# Shaping a nanobody to fit a Gemmata helix-turn-helix protein

Our target is a helix-turn-helix domain-containing protein from Gemmata, possibly just one domain of it. The site is a short loop, the helices on either side, and a few residues farther along the chain.

Here is the target: MPTVPQIPLPAGDRWMQTRELAQLFGLNAETINRWRRTGRLKGYPVGKMFWYKRSDVNVLLEAMKLPTI

And here is our starting binder, a nanobody: QVQLVESGGGLVQAGGSLRLSCAASGSVSGINLMGWYRQAPGKQRDFLAVISRIGITDYADSVKGRFTISRDNAKNTAYLQMNSLKVEDTAVYYCAADSLYPPLTRYWGQGTQVTVSS

Numbering runs sequentially along each chain, without an antibody scheme. On the target, the loop is Gly26, Leu27 and Asn28. Ala22, Gln23 and Phe25 precede it; Glu30, Thr31, Arg34 and Trp35 follow; Arg40, Met64 and Leu66 complete the site.

All the structures and binding outcomes here are computed rather than measured. Each trial makes a pair of swaps in the current lead, our best binder so far, and is judged against it.

## Trial 1: Positions 32 and 56

The binder bearing p.Asn32Leu and p.Ile56Ser is predicted to underperform the starting design. In CDR1, Asn32 only grazes the target loop, but in CDR2, Ile56 nestles among the target's Phe25, Leu27, Trp35, Met64 and Leu66. The variant has no reliable pose, so we can only infer that small, polar serine leaves this hydrophobic patch poorly covered. We keep the starting design.

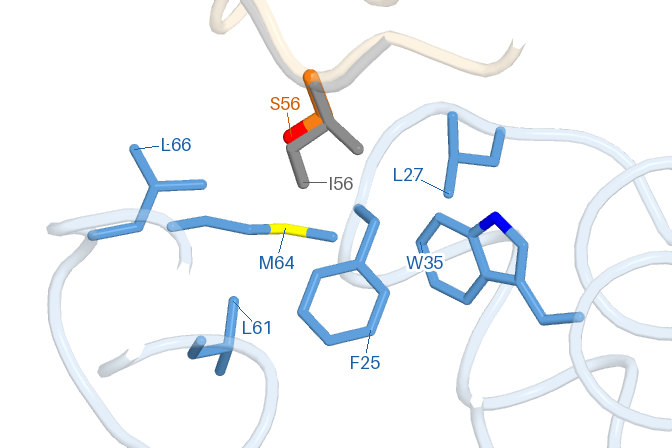
The p.Ile56Ser swap is overlaid on the earlier pose, old side chain gray and new orange, with target residues including Phe25, Trp35 and Met64 in blue. Each close-up shows one of several predicted models, with close polar atoms joined by dashes; the description keeps to bonds found in a majority of the models.

## Trial 2: Positions 33 and 98

The p.Leu33Asn and p.Asp98Ser swaps seem to help predicted binding greatly. Leu33, in CDR1, rests against the target's Leu27 and Asn28. Asparagine keeps the Leu27 contact and adds hydrogen bonds to Asn28 and the Gly26 backbone, plausibly satisfying polar groups that leucine can only cover.

In CDR3, position 98 hydrogen-bonds to target Asn28 both before and after, but serine does so without a negative charge. Elsewhere, binder Tyr37 gains a hydrogen bond to target Glu30, and binder Val50 settles against target Leu27. We can't divide the credit, and both swaps go forward.

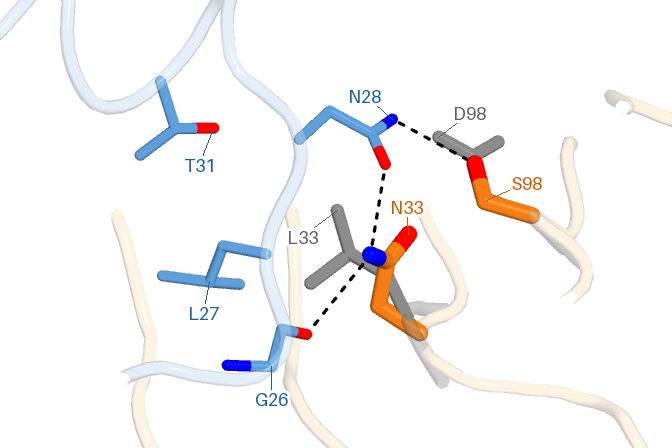
Here are p.Leu33Asn and p.Asp98Ser beside target Gly26, Leu27, Asn28 and Thr31.

## Trial 3: Positions 50 and 106

With p.Val50Leu and p.Arg106Asn introduced, predicted affinity falls sharply. In the current lead, CDR2's Val50 touches target Leu27, and CDR3's Arg106 forms a salt bridge with target Glu30. The variant can't be placed with confidence. Leucine may crowd its spot, and neutral asparagine cannot make a salt bridge. Neither swap stays.

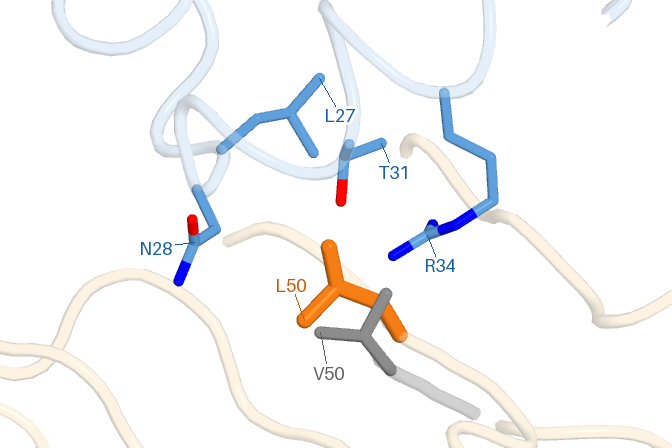
The p.Val50Leu swap appears with target Leu27, Asn28, Thr31 and Arg34.

## Trial 4: Positions 32 and 33

Per the model, p.Asn32Val with p.Asn33His probably lowers affinity a great deal. Binder Asn32 lies against target Gly26, while Asn33 hydrogen-bonds to that same loop. No dependable pose emerges. Histidine can also form hydrogen bonds, but its larger ring may not suit the geometry, and valine may share the blame. The current lead stands.

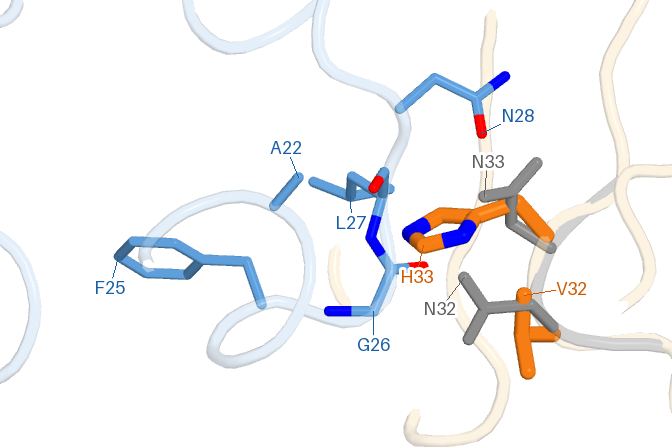
Overlaid on the earlier pose, p.Asn32Val and p.Asn33His appear with target Gly26, Leu27 and Asn28.

## Trial 5: Positions 56 and 106

The binder bearing p.Ile56Leu and p.Arg106Pro is predicted to fall far short of the current lead. Ile56 contacts target Phe25, Met64 and Leu66, and leucine offers similar hydrophobicity in a different shape. Proline removes the charge that pairs with target Glu30 and could distort CDR3. With the pose unresolved, we can't say whether leucine alone would be tolerated. We drop both.

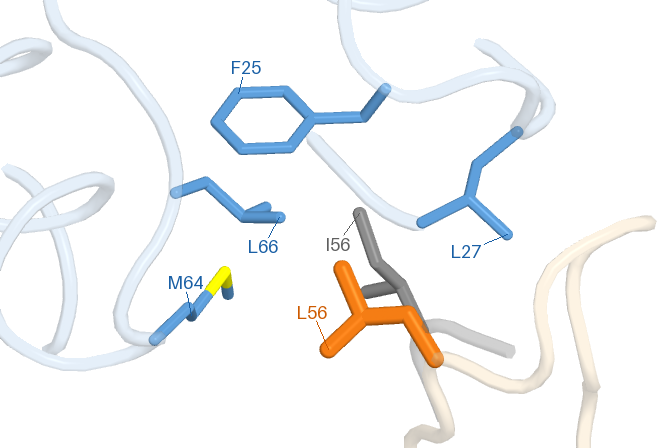
Here p.Ile56Leu is superimposed on the earlier pose, near target Phe25, Leu27, Met64 and Leu66.

## Trial 6: Positions 51 and 52

The p.Ile51Ala and p.Ser52Asp swaps seem to hurt modelled binding badly. In CDR2, Ile51 just brushes target Leu27, while Ser52 sits against Gly26 and Leu27. The variant's contacts are uncertain, but a charge beside that leucine could be costly, and alanine might weaken support for the binder's own loop. Neither goes forward.

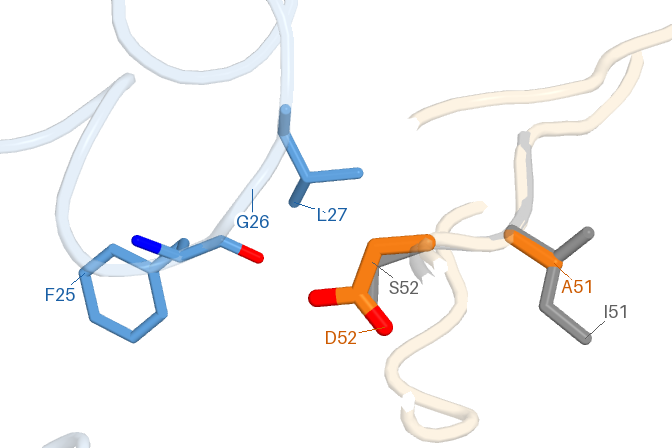
The earlier pose carries p.Ile51Ala and p.Ser52Asp as an overlay beside target Phe25, Gly26 and Leu27.

## Trial 7: Positions 32 and 101

With p.Asn32Ser and p.Tyr101Gly introduced, predicted affinity rises. Where Asn32 lies against target Gly26, serine only skims it, and binder Ser52 loses its own Gly26 contact. Position 101, in CDR3, has no lasting contact with the target as either tyrosine or glycine. So the contacts don't explain this gain. Both swaps join the current lead.

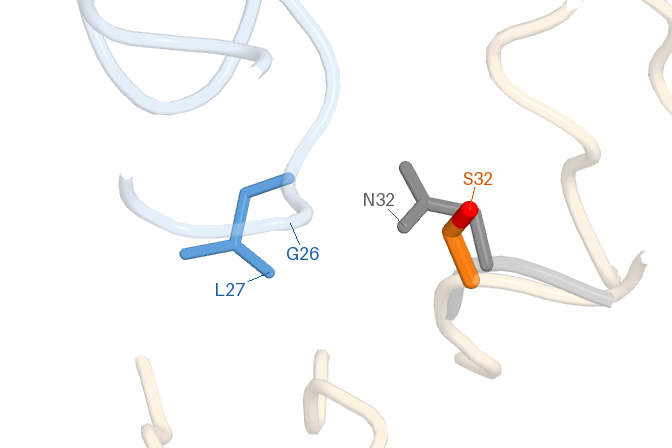
Here is p.Asn32Ser next to target Gly26 and Leu27.

## Trial 8: Positions 104 and 105

Per the model, p.Leu104Gly with p.Thr105Ile probably leaves affinity about where it is. Glycine gives up Leu104's glancing contact with target Asn28, and position 105 makes no consistent contact before or after. These CDR3 side chains appear to contribute little to the interface. We keep the current lead unchanged.

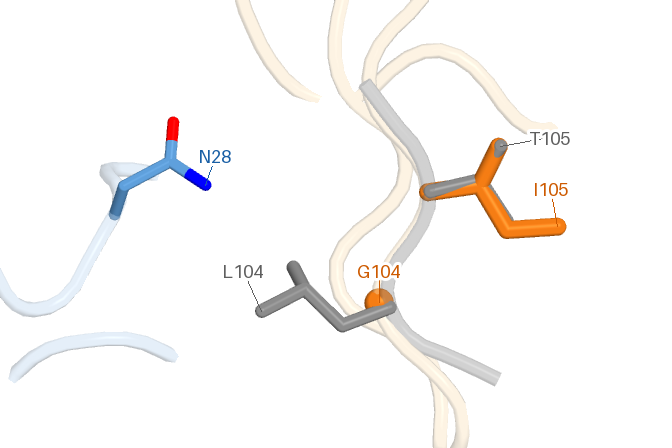
The p.Leu104Gly and p.Thr105Ile swaps appear with target Asn28.

## Trial 9: Positions 52 and 100

The binder bearing p.Ser52Asp and p.Leu100Gln trails the current lead by a wide margin in the prediction. Ser52 touches target Leu27, and CDR3's Leu100 lies across target Gln23, Gly26, Leu27 and Asn28. No convincing pose results. Polar glutamine may cover that surface less well, but aspartate at 52 also features in trial 6 and could account for the loss alone. We discard both.

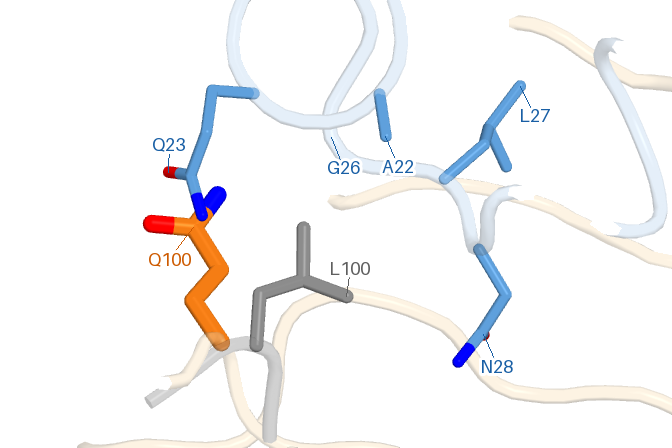
Laid onto the earlier pose, p.Leu100Gln appears with target Gln23, Gly26, Leu27 and Asn28.

## Trial 10: Positions 33 and 106

The p.Asn33Glu and p.Arg106His swaps seem to hurt predicted binding severely. In the current lead, Asn33 hydrogen-bonds to the target loop, and Arg106 now reaches target Asn28 as well as Glu30. Lacking a trustworthy pose, we turn to chemistry. Charged glutamate cannot donate hydrogen bonds as asparagine does, and histidine is shorter than arginine and mostly neutral. Either could matter, and neither stays.

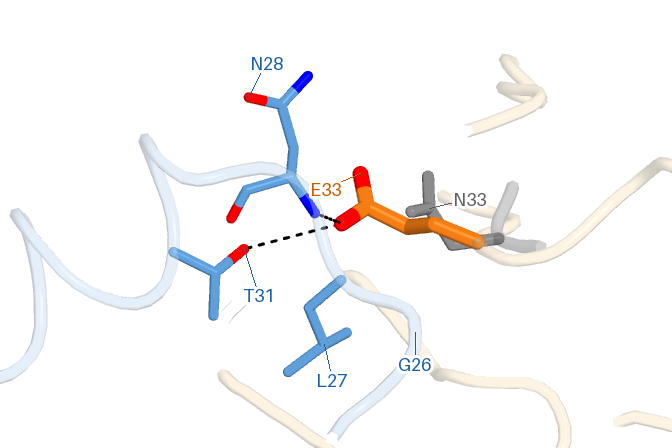
Here is p.Asn33Glu with target Gly26, Leu27, Asn28 and Thr31.

## Trial 11: Positions 28 and 98

With p.Val28Thr and p.Ser98Asp introduced, computed affinity drops steeply. The pose becomes uncertain too. Binder Val28, in CDR1, has no persistent target contact, so suspicion falls on position 98, which hydrogen-bonds to target Asn28. Remember that aspartate makes that bond in the starting design. Its charge or extra size may be the trouble, though we can't exclude an indirect effect of threonine. The current lead stands.

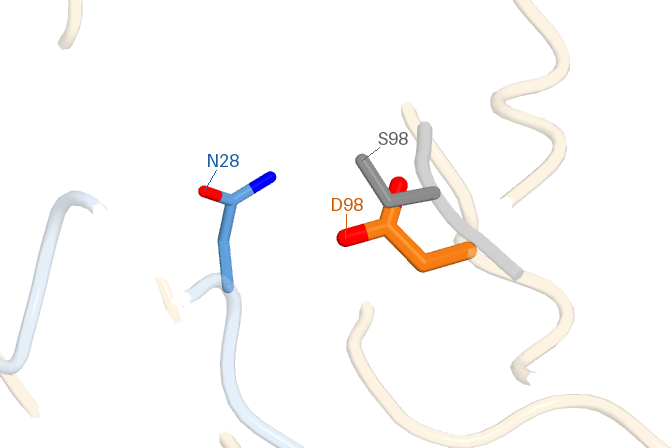
The p.Ser98Asp swap is drawn beside target Asn28.

## Trial 12: Positions 33 and 98

Per the model, p.Asn33Leu with p.Ser98Asp probably lowers affinity a long way. This reverses trial 2, and the variant finds no settled pose. Leucine's side chain cannot hydrogen-bond to target Gly26 or Asn28, and aspartate brings back the charge. The asparagine and serine pair appears to matter even after the swaps at 32 and 101, so we retain it.

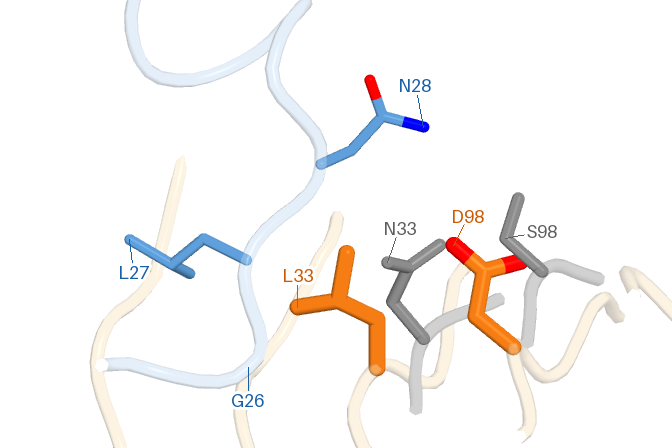
Here are p.Asn33Leu and p.Ser98Asp with target Gly26, Leu27 and Asn28.

## Trial 13: Positions 58 and 98

The binder bearing p.Asp58Asn and p.Ser98Arg is predicted to do far worse than the current lead. Asp58, in CDR2, forms salt bridges with target Arg34 and Arg40, touches Thr31 and Trp35, and hydrogen-bonds to that tryptophan. Asparagine keeps the shape but loses the charge. Meanwhile, arginine may be too bulky where Ser98 meets target Asn28. There is no firm pose to check either idea against, and we keep neither swap.

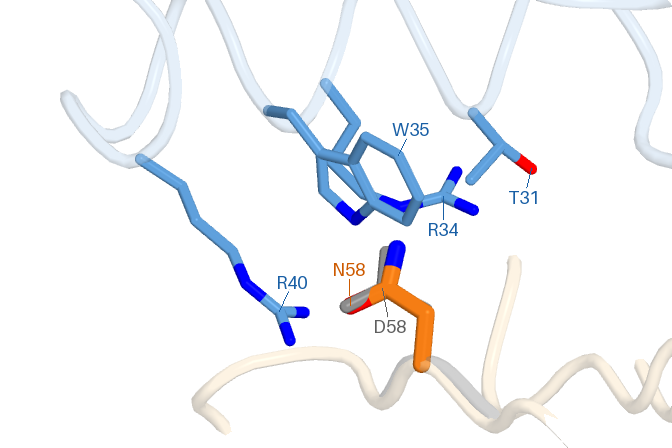
An overlay on the earlier pose shows p.Asp58Asn with target Thr31, Arg34, Trp35 and Arg40.

## Trial 14: Positions 58 and 106

The p.Asp58Thr and p.Arg106Tyr swaps seem to cost a great deal of predicted affinity. Asp58 pairs with target Arg34 and Arg40, and Arg106 with target Glu30, but both replacements are neutral. The variant has no reliable placement, plausibly because those complementary charges help orient the binder. We set both aside.

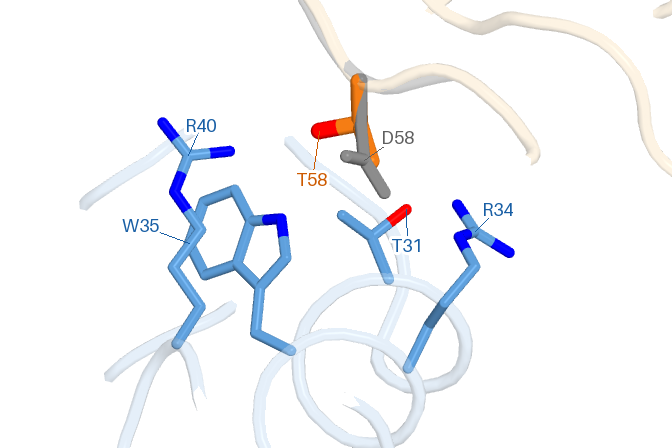
Here p.Asp58Thr is laid onto the earlier pose among target Thr31, Arg34, Trp35 and Arg40.

## Trial 15: Positions 52 and 106

With p.Ser52Thr and p.Arg106Tyr introduced, modelled affinity falls heavily. Threonine adds a methyl group where Ser52 already meets target Leu27, perhaps crowding it. Tyrosine cannot reproduce arginine's salt bridge to target Glu30 and may miss the hydrogen bond to Asn28. The pose is too uncertain to separate these explanations, and the current lead stays.

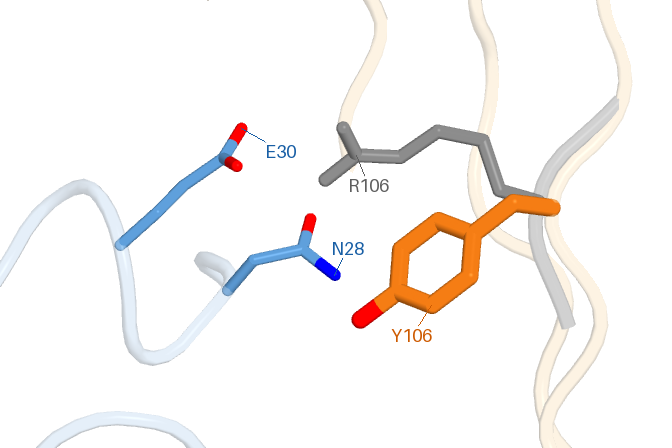
Superimposed on the earlier pose, p.Arg106Tyr appears with target Asn28 and Glu30.

## Trial 16: Positions 32 and 58

Per the model, p.Ser32Arg with p.Asp58Asn probably lowers affinity sharply. Ser32 only skims target Gly26, whereas Asp58 engages the target's Arg34 and Arg40. As in trial 13, asparagine at 58 comes with an unresolved pose. That points toward the missing charge, though each time an added arginine could also be responsible. Neither swap is kept.

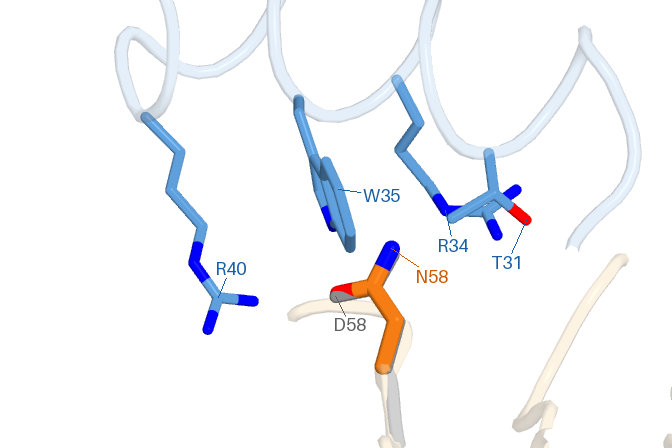
The p.Asp58Asn swap is overlaid on the earlier pose beside target Thr31, Arg34, Trp35 and Arg40.

## What this target wants

Our best design is the one from trial 7, carrying p.Asn32Ser, p.Leu33Asn, p.Asp98Ser and p.Tyr101Gly. It is predicted to bind far better than the start, with moderate confidence in the interface.

Here is its sequence: QVQLVESGGGLVQAGGSLRLSCAASGSVSGISNMGWYRQAPGKQRDFLAVISRIGITDYADSVKGRFTISRDNAKNTAYLQMNSLKVEDTAVYYCAASSLGPPLTRYWGQGTQVTVSS

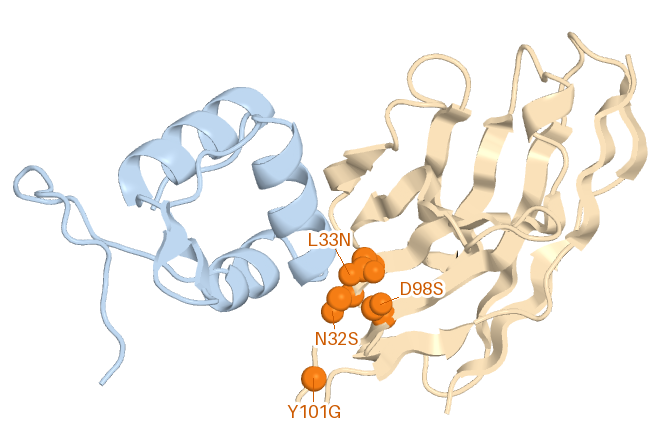
The whole final complex shows the target in pale blue and the binder in pale orange, with side chains that differ from the start as orange spheres.

So what do we take away? The swaps always come in pairs, so each position's preference is an inference. Around the target's Gly26 to Asn28 loop, the predictions favor compact, neutral, polar side chains on the binder: Asn33 and Ser98 for hydrogen bonds, and Ser52 for a close fit. They favor keeping hydrophobic cover alongside, with Val50 on target Leu27, Leu100 across the loop, and Ile56 in the patch around target Phe25 and Met64.

They also favor matched charges, with binder Asp58 facing target Arg34 and Arg40, and binder Arg106 facing target Glu30. The framework's Tyr37 and Phe47 contact target Glu30 and Arg34 respectively, though neither is tested. Binder Ser32 and Gly101 are favored together for unclear reasons, while positions 104 and 105 look tolerant.

Finally, the predictions argue against leucine at binder position 33, against added bulk or charge at 33, 52 or 98, and against giving up the charge at 58 or 106.